Design review of a minibinder against D,D-heptose 1,7-bisphosphate phosphatase

The target was D,D-heptose 1,7-bisphosphate phosphatase from Bacillota.

Target sequence: MNKAVFLDRDGVINEVKSNRVKFVNRKEDLYFLEGVAEAIKKLNEAGFHIFVVTNQGGVGLGYMTEETLEDIHQHMARELAKEGANITEIMACTHSPHENCYCRKPGSQMLLDLIDDYDVDIMKSYLVGDREPDIEAGNAVGIKSLMVVNTHPEAYKCFKNLSEAVEWILEDEKA

Starting binder sequence: FSEPVRKFIRKLEAMGIRVEEYSDEELLEMFRRKMRQKAELKRLLKGAKSDREYVEIKLAFLARVAREARR

Co-folded model of the target and the binder:
Amino acid sequence: MNKAVFLDRDGVINEVKSNRVKFVNRKEDLYFLEGVAEAIKKLNEAGFHIFVVTNQGGVGLGYMTEETLEDIHQHMARELAKEGANITEIMACTHSPHENCYCRKPGSQMLLDLIDDYDVDIMKSYLVGDREPDIEAGNAVGIKSLMVVNTHPEAYKCFKNLSEAVEWILEDEKA
Amino acid sequence: FSEPVRKFIRKLEAMGIRVEEYSDEELLEMFRRKMRQKAELKRLLKGAKSDREYVEIKLAFLARVAREARR
């Protein structure tokens, strides 16, 4: 059984709705938040597999193609790898937010598929997101679900950013 | 190997499994076992009547598979 951390992309790894980028529609729009690569590297060094689980409804709405999204995610993974931070898999829901699908968070299908494919130990694993649907999806599966930036009463714990969440994860796993 | 088998092998590698230590037939049997598990799960999930039930069925299945692997 493998231990893992499931990360939301937007607002956890990269900027969105900031002065320099509203939405990431091409790889040139991707700006990493401070400390993300080092945080992921620390999790890798502790033996965690890292998965990215993201709602990308812009594809279903027609703002970008699946090919463009793949290019963004390959670019993201390569830039992180240059810093020693490794992502095991990136999974995205590309359905329009107006569709009825099972993959878009707060639905848990993306999480459950990765858990199945990689033999993930839920009890040794964590989720980090910045919005309520992230916490809801993780809680439905029984993963310790951590919120960054915002607070949520159903989050297991809340932190300022990914770096602080990771420091807590590394201490919590020792217990 | 077909593309589905190649994807399976890449996931084994990502999990740190040294795939070169296995014959092609051993890798195919591992793949076929995983596909049988996925087919059983798909059949069980057809009975789900809600998102909550879907999650419960899948989690129970994964827990069973993990127990059997530890034997």

All structures and binding outcomes described here were computed, and none was measured.

The first variant made the change A14M in helix 1 of the starting design, which served as the template. The alanine had only grazed target H49, T88 and Y118. With A14M, the modelled complex seemed more loosely bound, and the change was dropped. The methionine rested against target T88, a contact that did not explain the loss.

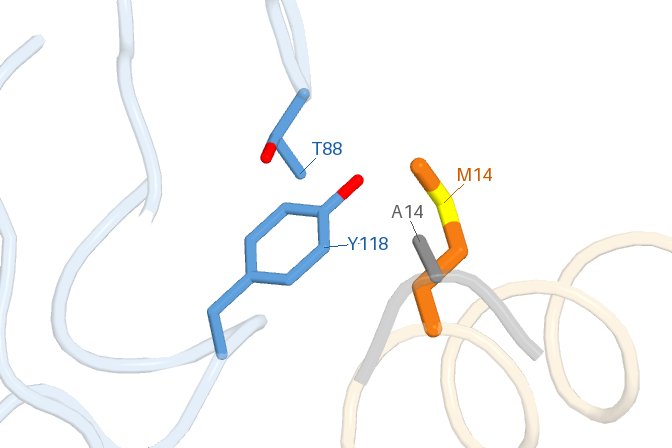
A14M beside target T88 and Y118, with the old side chain in gray, the new one in orange and target residues in blue. In every panel, a dashed line is a polar contact in that particular model; the text goes by what most predictions agree on, which may be fewer bonds.

L62N replaced a helix 3 leucine that lay against target I115 and D116. Compared with the template, the variant ranked far lower for predicted binding and could not be placed reliably on the target. A polar amide was probably a poor substitute for leucine beside the nonpolar target I115.

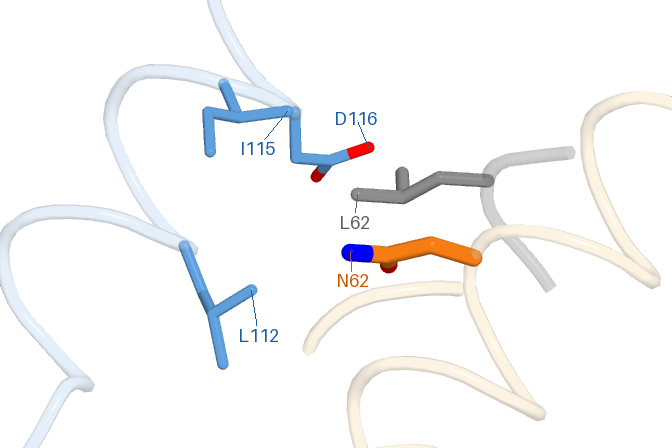
L62N with target L112, I115 and D116.

D51W+L62N paired the same change with a tryptophan at helix 3 position 51, where aspartate had brushed target Y102. The prediction was a large loss in affinity, again with no dependable pose. L62N alone could account for that, so the variant showed only that tryptophan did not rescue it.

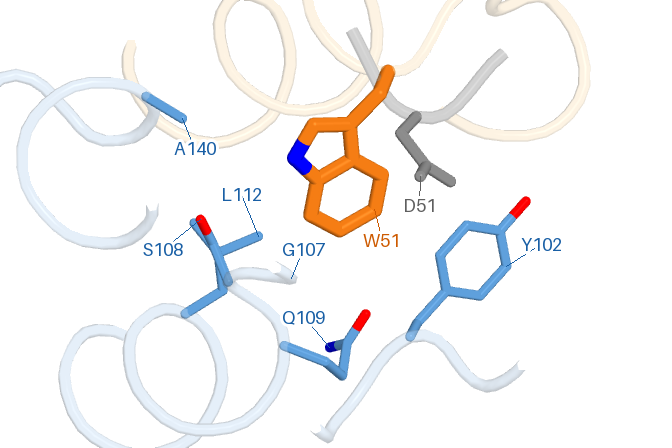
D51W among target Y102, G107, S108, Q109, L112 and A140.

K11P+D51K+L62I revisited binder positions 51 and 62 and also replaced a helix 1 lysine that formed a salt bridge with target D117 and lay against Y118. It was flagged for a predicted affinity loss, and its pose was uncertain. Proline removed the charge and may have distorted the helix, but no single change could be blamed.

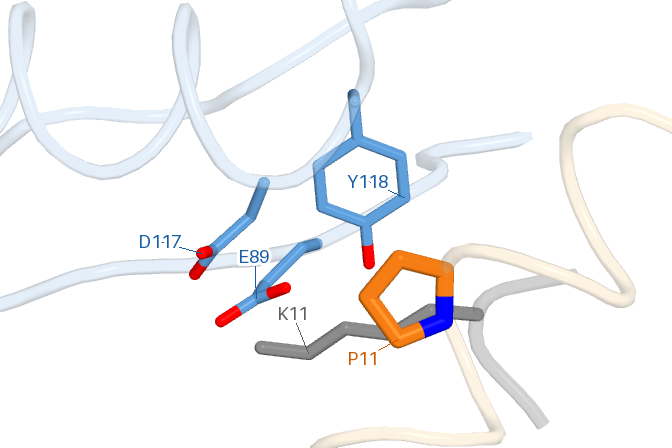
K11P near target E89, D117 and Y118.

K11M+K34H replaced that lysine and another in helix 2. Binder K34 had formed salt bridges with target D116 and D119 and a hydrogen bond to the D116 backbone. The modelled complex seemed much more loosely bound, with no clear arrangement. Losing positive charge opposite these aspartates was a likely cause, since histidine is mostly uncharged at neutral pH.

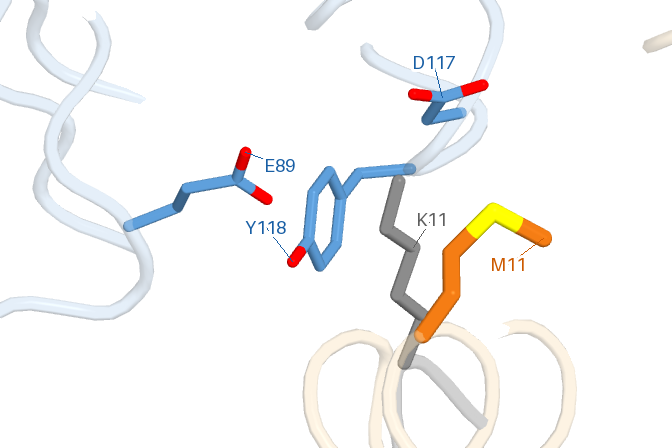
K11M laid onto the template's pose, near target E89, D117 and Y118.

K34E+A66F reversed the charge facing target D116 and D119 and enlarged a helix 3 alanine that touched target M1. The variant ranked far below the template for predicted binding, and its contacts could not be trusted. Repulsion between glutamate and the aspartates was plausible, though the bulky phenylalanine may have contributed.

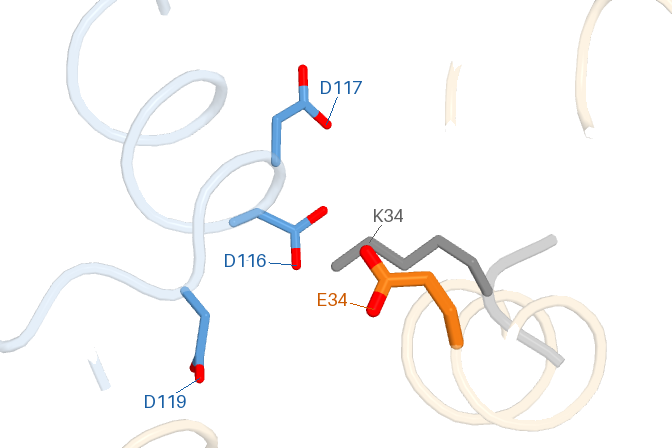
K34E facing target D116, D117 and D119.

K11M+K38E changed the helix 1 partner of target D117 along with a helix 2 lysine that paired with target D116 and D117. The computed result was a large loss in affinity, without a reliable pose. The acidic patch probably disfavored trading lysines for a neutral and a negative side chain. The starting design remained the template.

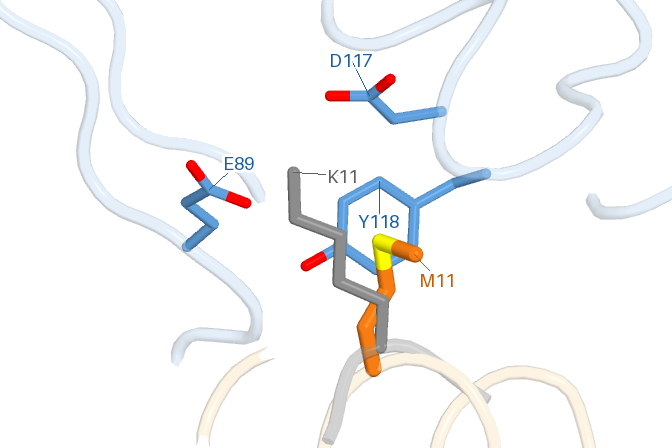
K11M with target E89, D117 and Y118.

A14P+D51N changed two lightly engaged residues, the alanine near target H49, T88 and Y118 and the aspartate near target Y102. It was flagged for a large predicted affinity gain and became the template. P14 made a backbone hydrogen bond to target H49 and leaned on Y118. N51 sat against target G107 and hydrogen-bonded to the backbone and side chain of S108.

Elsewhere, binder K11 gained a salt bridge to target E89, and the backbones of binder A48 and S50 bonded to target Y102. Binder K34 and K38 gave up some bonding to target D116, and binder L59 left target V141. The new polar contacts probably outweighed these losses, though the variant did not separate its two changes.

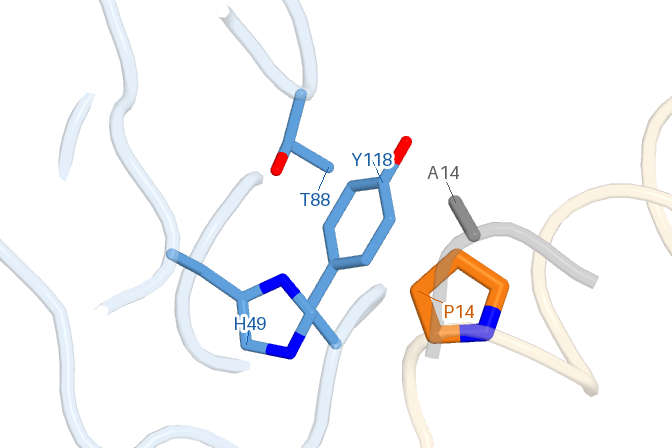
A14P beside target H49, T88 and Y118.

K58Y replaced a helix 3 lysine that lay across target L112 and D116 and formed salt bridges with D113 and D116. With K58Y, the modelled complex seemed more tightly bound, and the change was kept. Tyrosine preserved the packing and hydrogen-bonded to target D113, while binder K38 regained its salt bridge to target D116. The ring may have covered target L112 better while still offering the aspartate a polar partner.

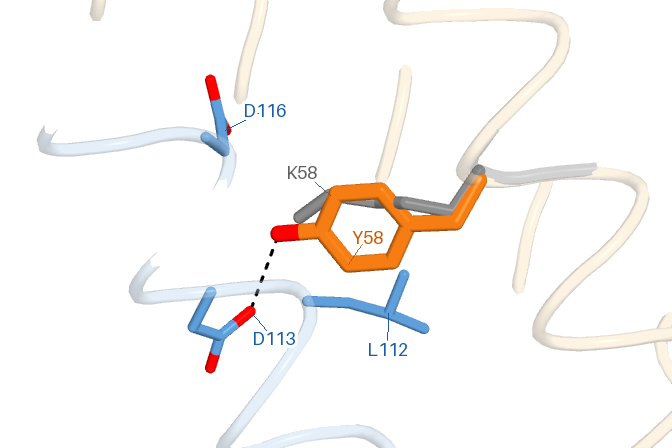
K58Y with target L112, D113 and D116.

K7E+P14A+S50N changed a helix 1 lysine with no lasting target contact, the proline touching target H49, T88 and Y118, and a loop serine whose backbone bonded to target Y102. The variant ranked higher for predicted binding and became the template.

The contacts did not explain the gain. N50 kept the backbone bond, A14 hardly reached the target, E7 sat near the like-charged target E89, and binder A48 stopped packing against target Y102. Since proline proved dispensable here, D51N seemed the likelier source of the earlier gain.

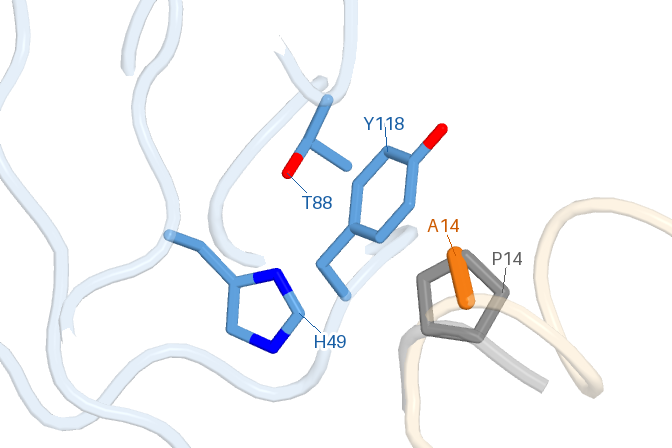
P14A beside target H49, T88 and Y118.

K11Q+M15G+K49L replaced the lysine paired with target E89 and D117, a helix 1 methionine resting on target Y118, and a loop lysine skimming target Y102. A large loss in affinity was predicted, with no settled pose. Glutamine could not form salt bridges and glycine offered no side chain, so helix 1 probably lost much of its hold.

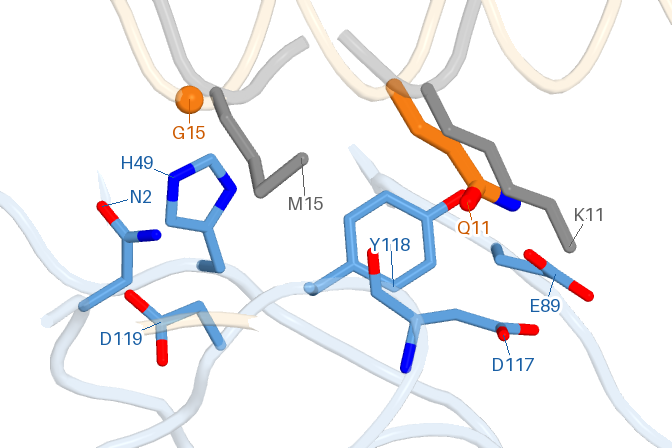
K11Q+M15G laid onto the template's pose, near target H49, E89, D117 and Y118.

K38F+N51V+Y58M put nonpolar residues where lysine had paired with target D116 and D117, asparagine had bonded to target S108, and tyrosine to target D113. It was flagged for a large predicted affinity loss and could not be positioned with confidence. Each change removed a polar group in use at the interface, and any of them could have mattered.

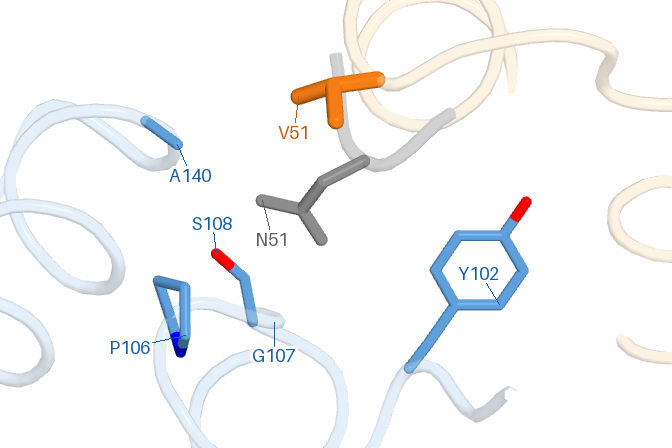
N51V laid onto the template's pose, near target Y102, G107 and S108.

K11L+Y54F altered the partner of target E89 and D117 and a helix 3 tyrosine lying on target Y102, Q109 and L112. The modelled complex seemed more loosely bound. Both new residues kept the old packing, but the salt bridges at position 11 disappeared, as did a hydrogen bond from binder K34 to the target D116 backbone. The missing charge seemed a likelier cause than the missing hydroxyl.

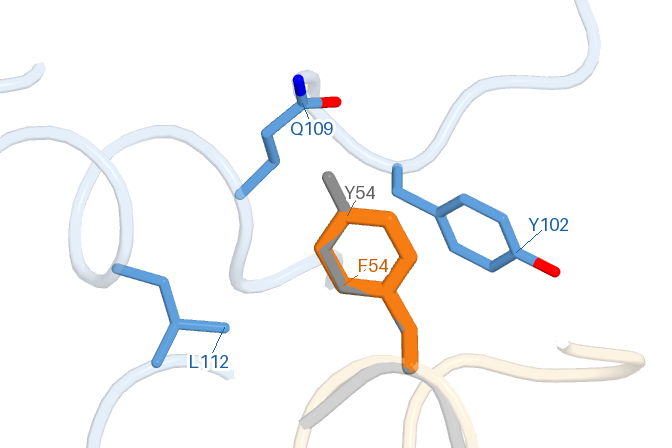
Y54F with target Y102, Q109 and L112.

K34R+K38A+Y58N changed residues that all met target D116, with the second also reaching target D117 and the third target L112 and D113. Against the template, it ranked far lower for predicted binding and gave no trustworthy pose. Arginine kept the charge at position 34, so losing the K38 charge or the Y58 ring may have cost more.

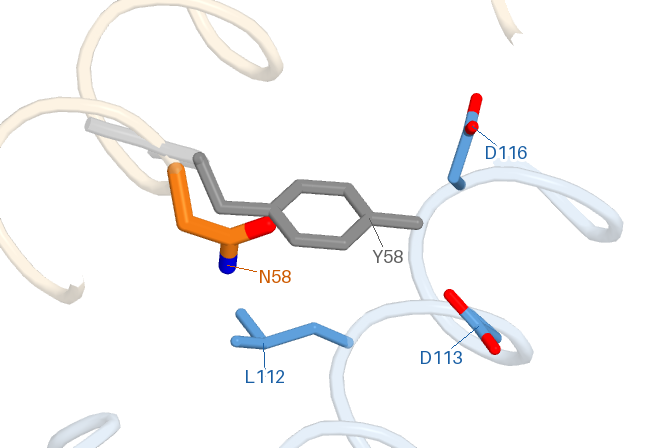
Y58N laid onto the template's pose, near target L112, D113 and D116.

K11S changed only the lysine that bridged target E89 and D117 and lay against D117 and Y118. The prediction was a loss in affinity. Serine retained just the contact with target Y118. Together with the leucine variant, this suggested that the position needed both reach and positive charge.

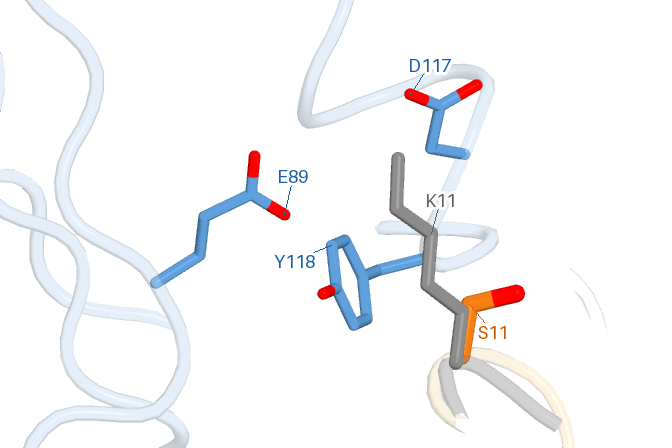
K11S near target E89, D117 and Y118.

A14K+Y22F+N51Q changed the alanine grazing target H49, T88 and Y118, a loop tyrosine with no consistent contact, and the asparagine at target G107 and S108. It was flagged as making little difference to predicted affinity, and the template stood.

K14 touched target T88 and Y118 and bonded to the T88 backbone, while F22 stayed unengaged. Q51 shifted to target Y102 and the C101 backbone. Binder Y54 gained a hydrogen bond to target Q109 and binder L59 reached target V141, but binder N50 lost its bond to target Y102 and binder V55 left target L112. The gains and losses may have cancelled.

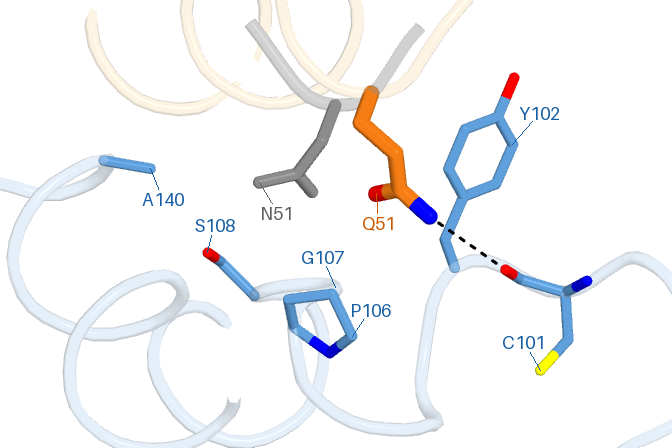
N51Q among target C101, Y102, G107 and S108.

K11E+M15A+L59I reversed the charge facing target E89 and D117, shortened the methionine on target Y118, and reshaped a helix 3 leucine on target L112. The modelled complex seemed far more loosely bound. E11 sat close to both target carboxylates, making repulsion the leading explanation, and binder K34 lost its bond to the target D116 backbone. I59 still touched target L112. New backbone bonds from binder A14 and A15 to target H49 and N2, respectively, apparently did not compensate.

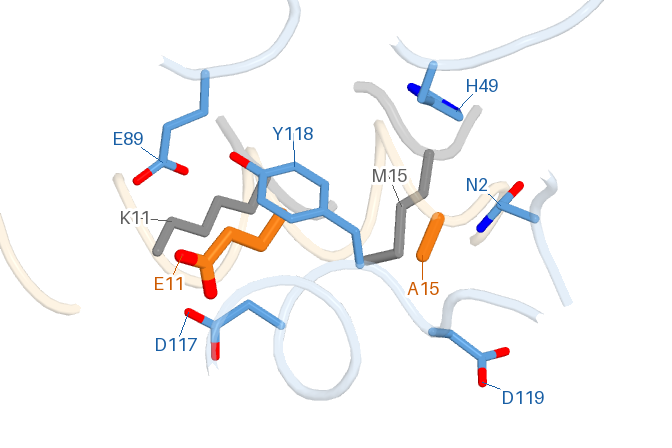
K11E+M15A with target N2, H49, E89, D117 and Y118.

M15Y+N51E+A66I changed the methionine on target Y118, the asparagine bonded to target S108, and an alanine that no longer held a target contact. It ranked far below the template for predicted binding, with an unresolved pose. Glutamate restored a negative charge at position 51 and lacked the amide's hydrogen-bond donor, which may have hurt, although the other changes could have too.

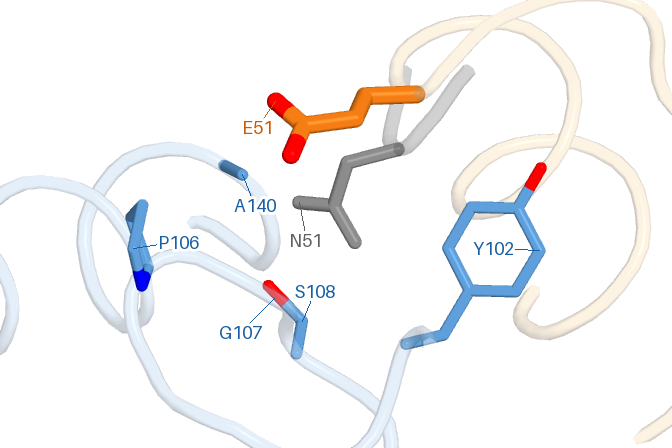
N51E laid onto the template's pose, near target Y102, G107 and S108.

The best design carried K7E+S50N+D51N+K58Y relative to the start. Its predicted binding was far better, and its interface was modelled with confidence.

Final binder sequence: FSEPVREFIRKLEAMGIRVEEYSDEELLEMFRRKMRQKAELKRLLKGAKNNREYVEIYLAFLARVAREARR

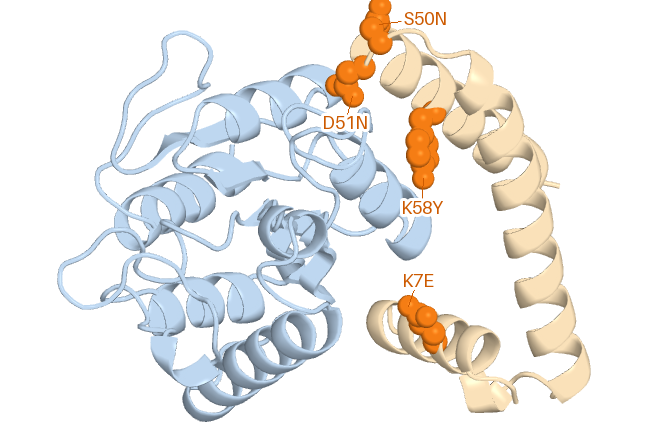
The final complex, with the target in pale blue, the binder in pale orange and side chains differing from the start as orange spheres.

Overall, the predictions favored long, positive side chains opposite the target's acidic residues: binder K11 at target E89 and D117, binder K34 at target D116, and binder K38 at target D116 and D117. The evidence was clearest for K11, since the other two were changed only in combinations. At binder position 58, where target L112 adjoined the aspartates, tyrosine was preferred to lysine.

They also favored aromatic and aliphatic packing, with binder Y54, V55 and L59 around target L112, binder L62 against target D116, and binder M15 on target Y118. Position 51 appeared to suit a neutral amide, with asparagine bonding to target S108 while the preceding loop's backbone bonded to target Y102. The predictions argued against stripping the charge from position 11, putting asparagine at 62 and, on the evidence of combined changes, placing acidic residues at 11, 34, 38 or 51.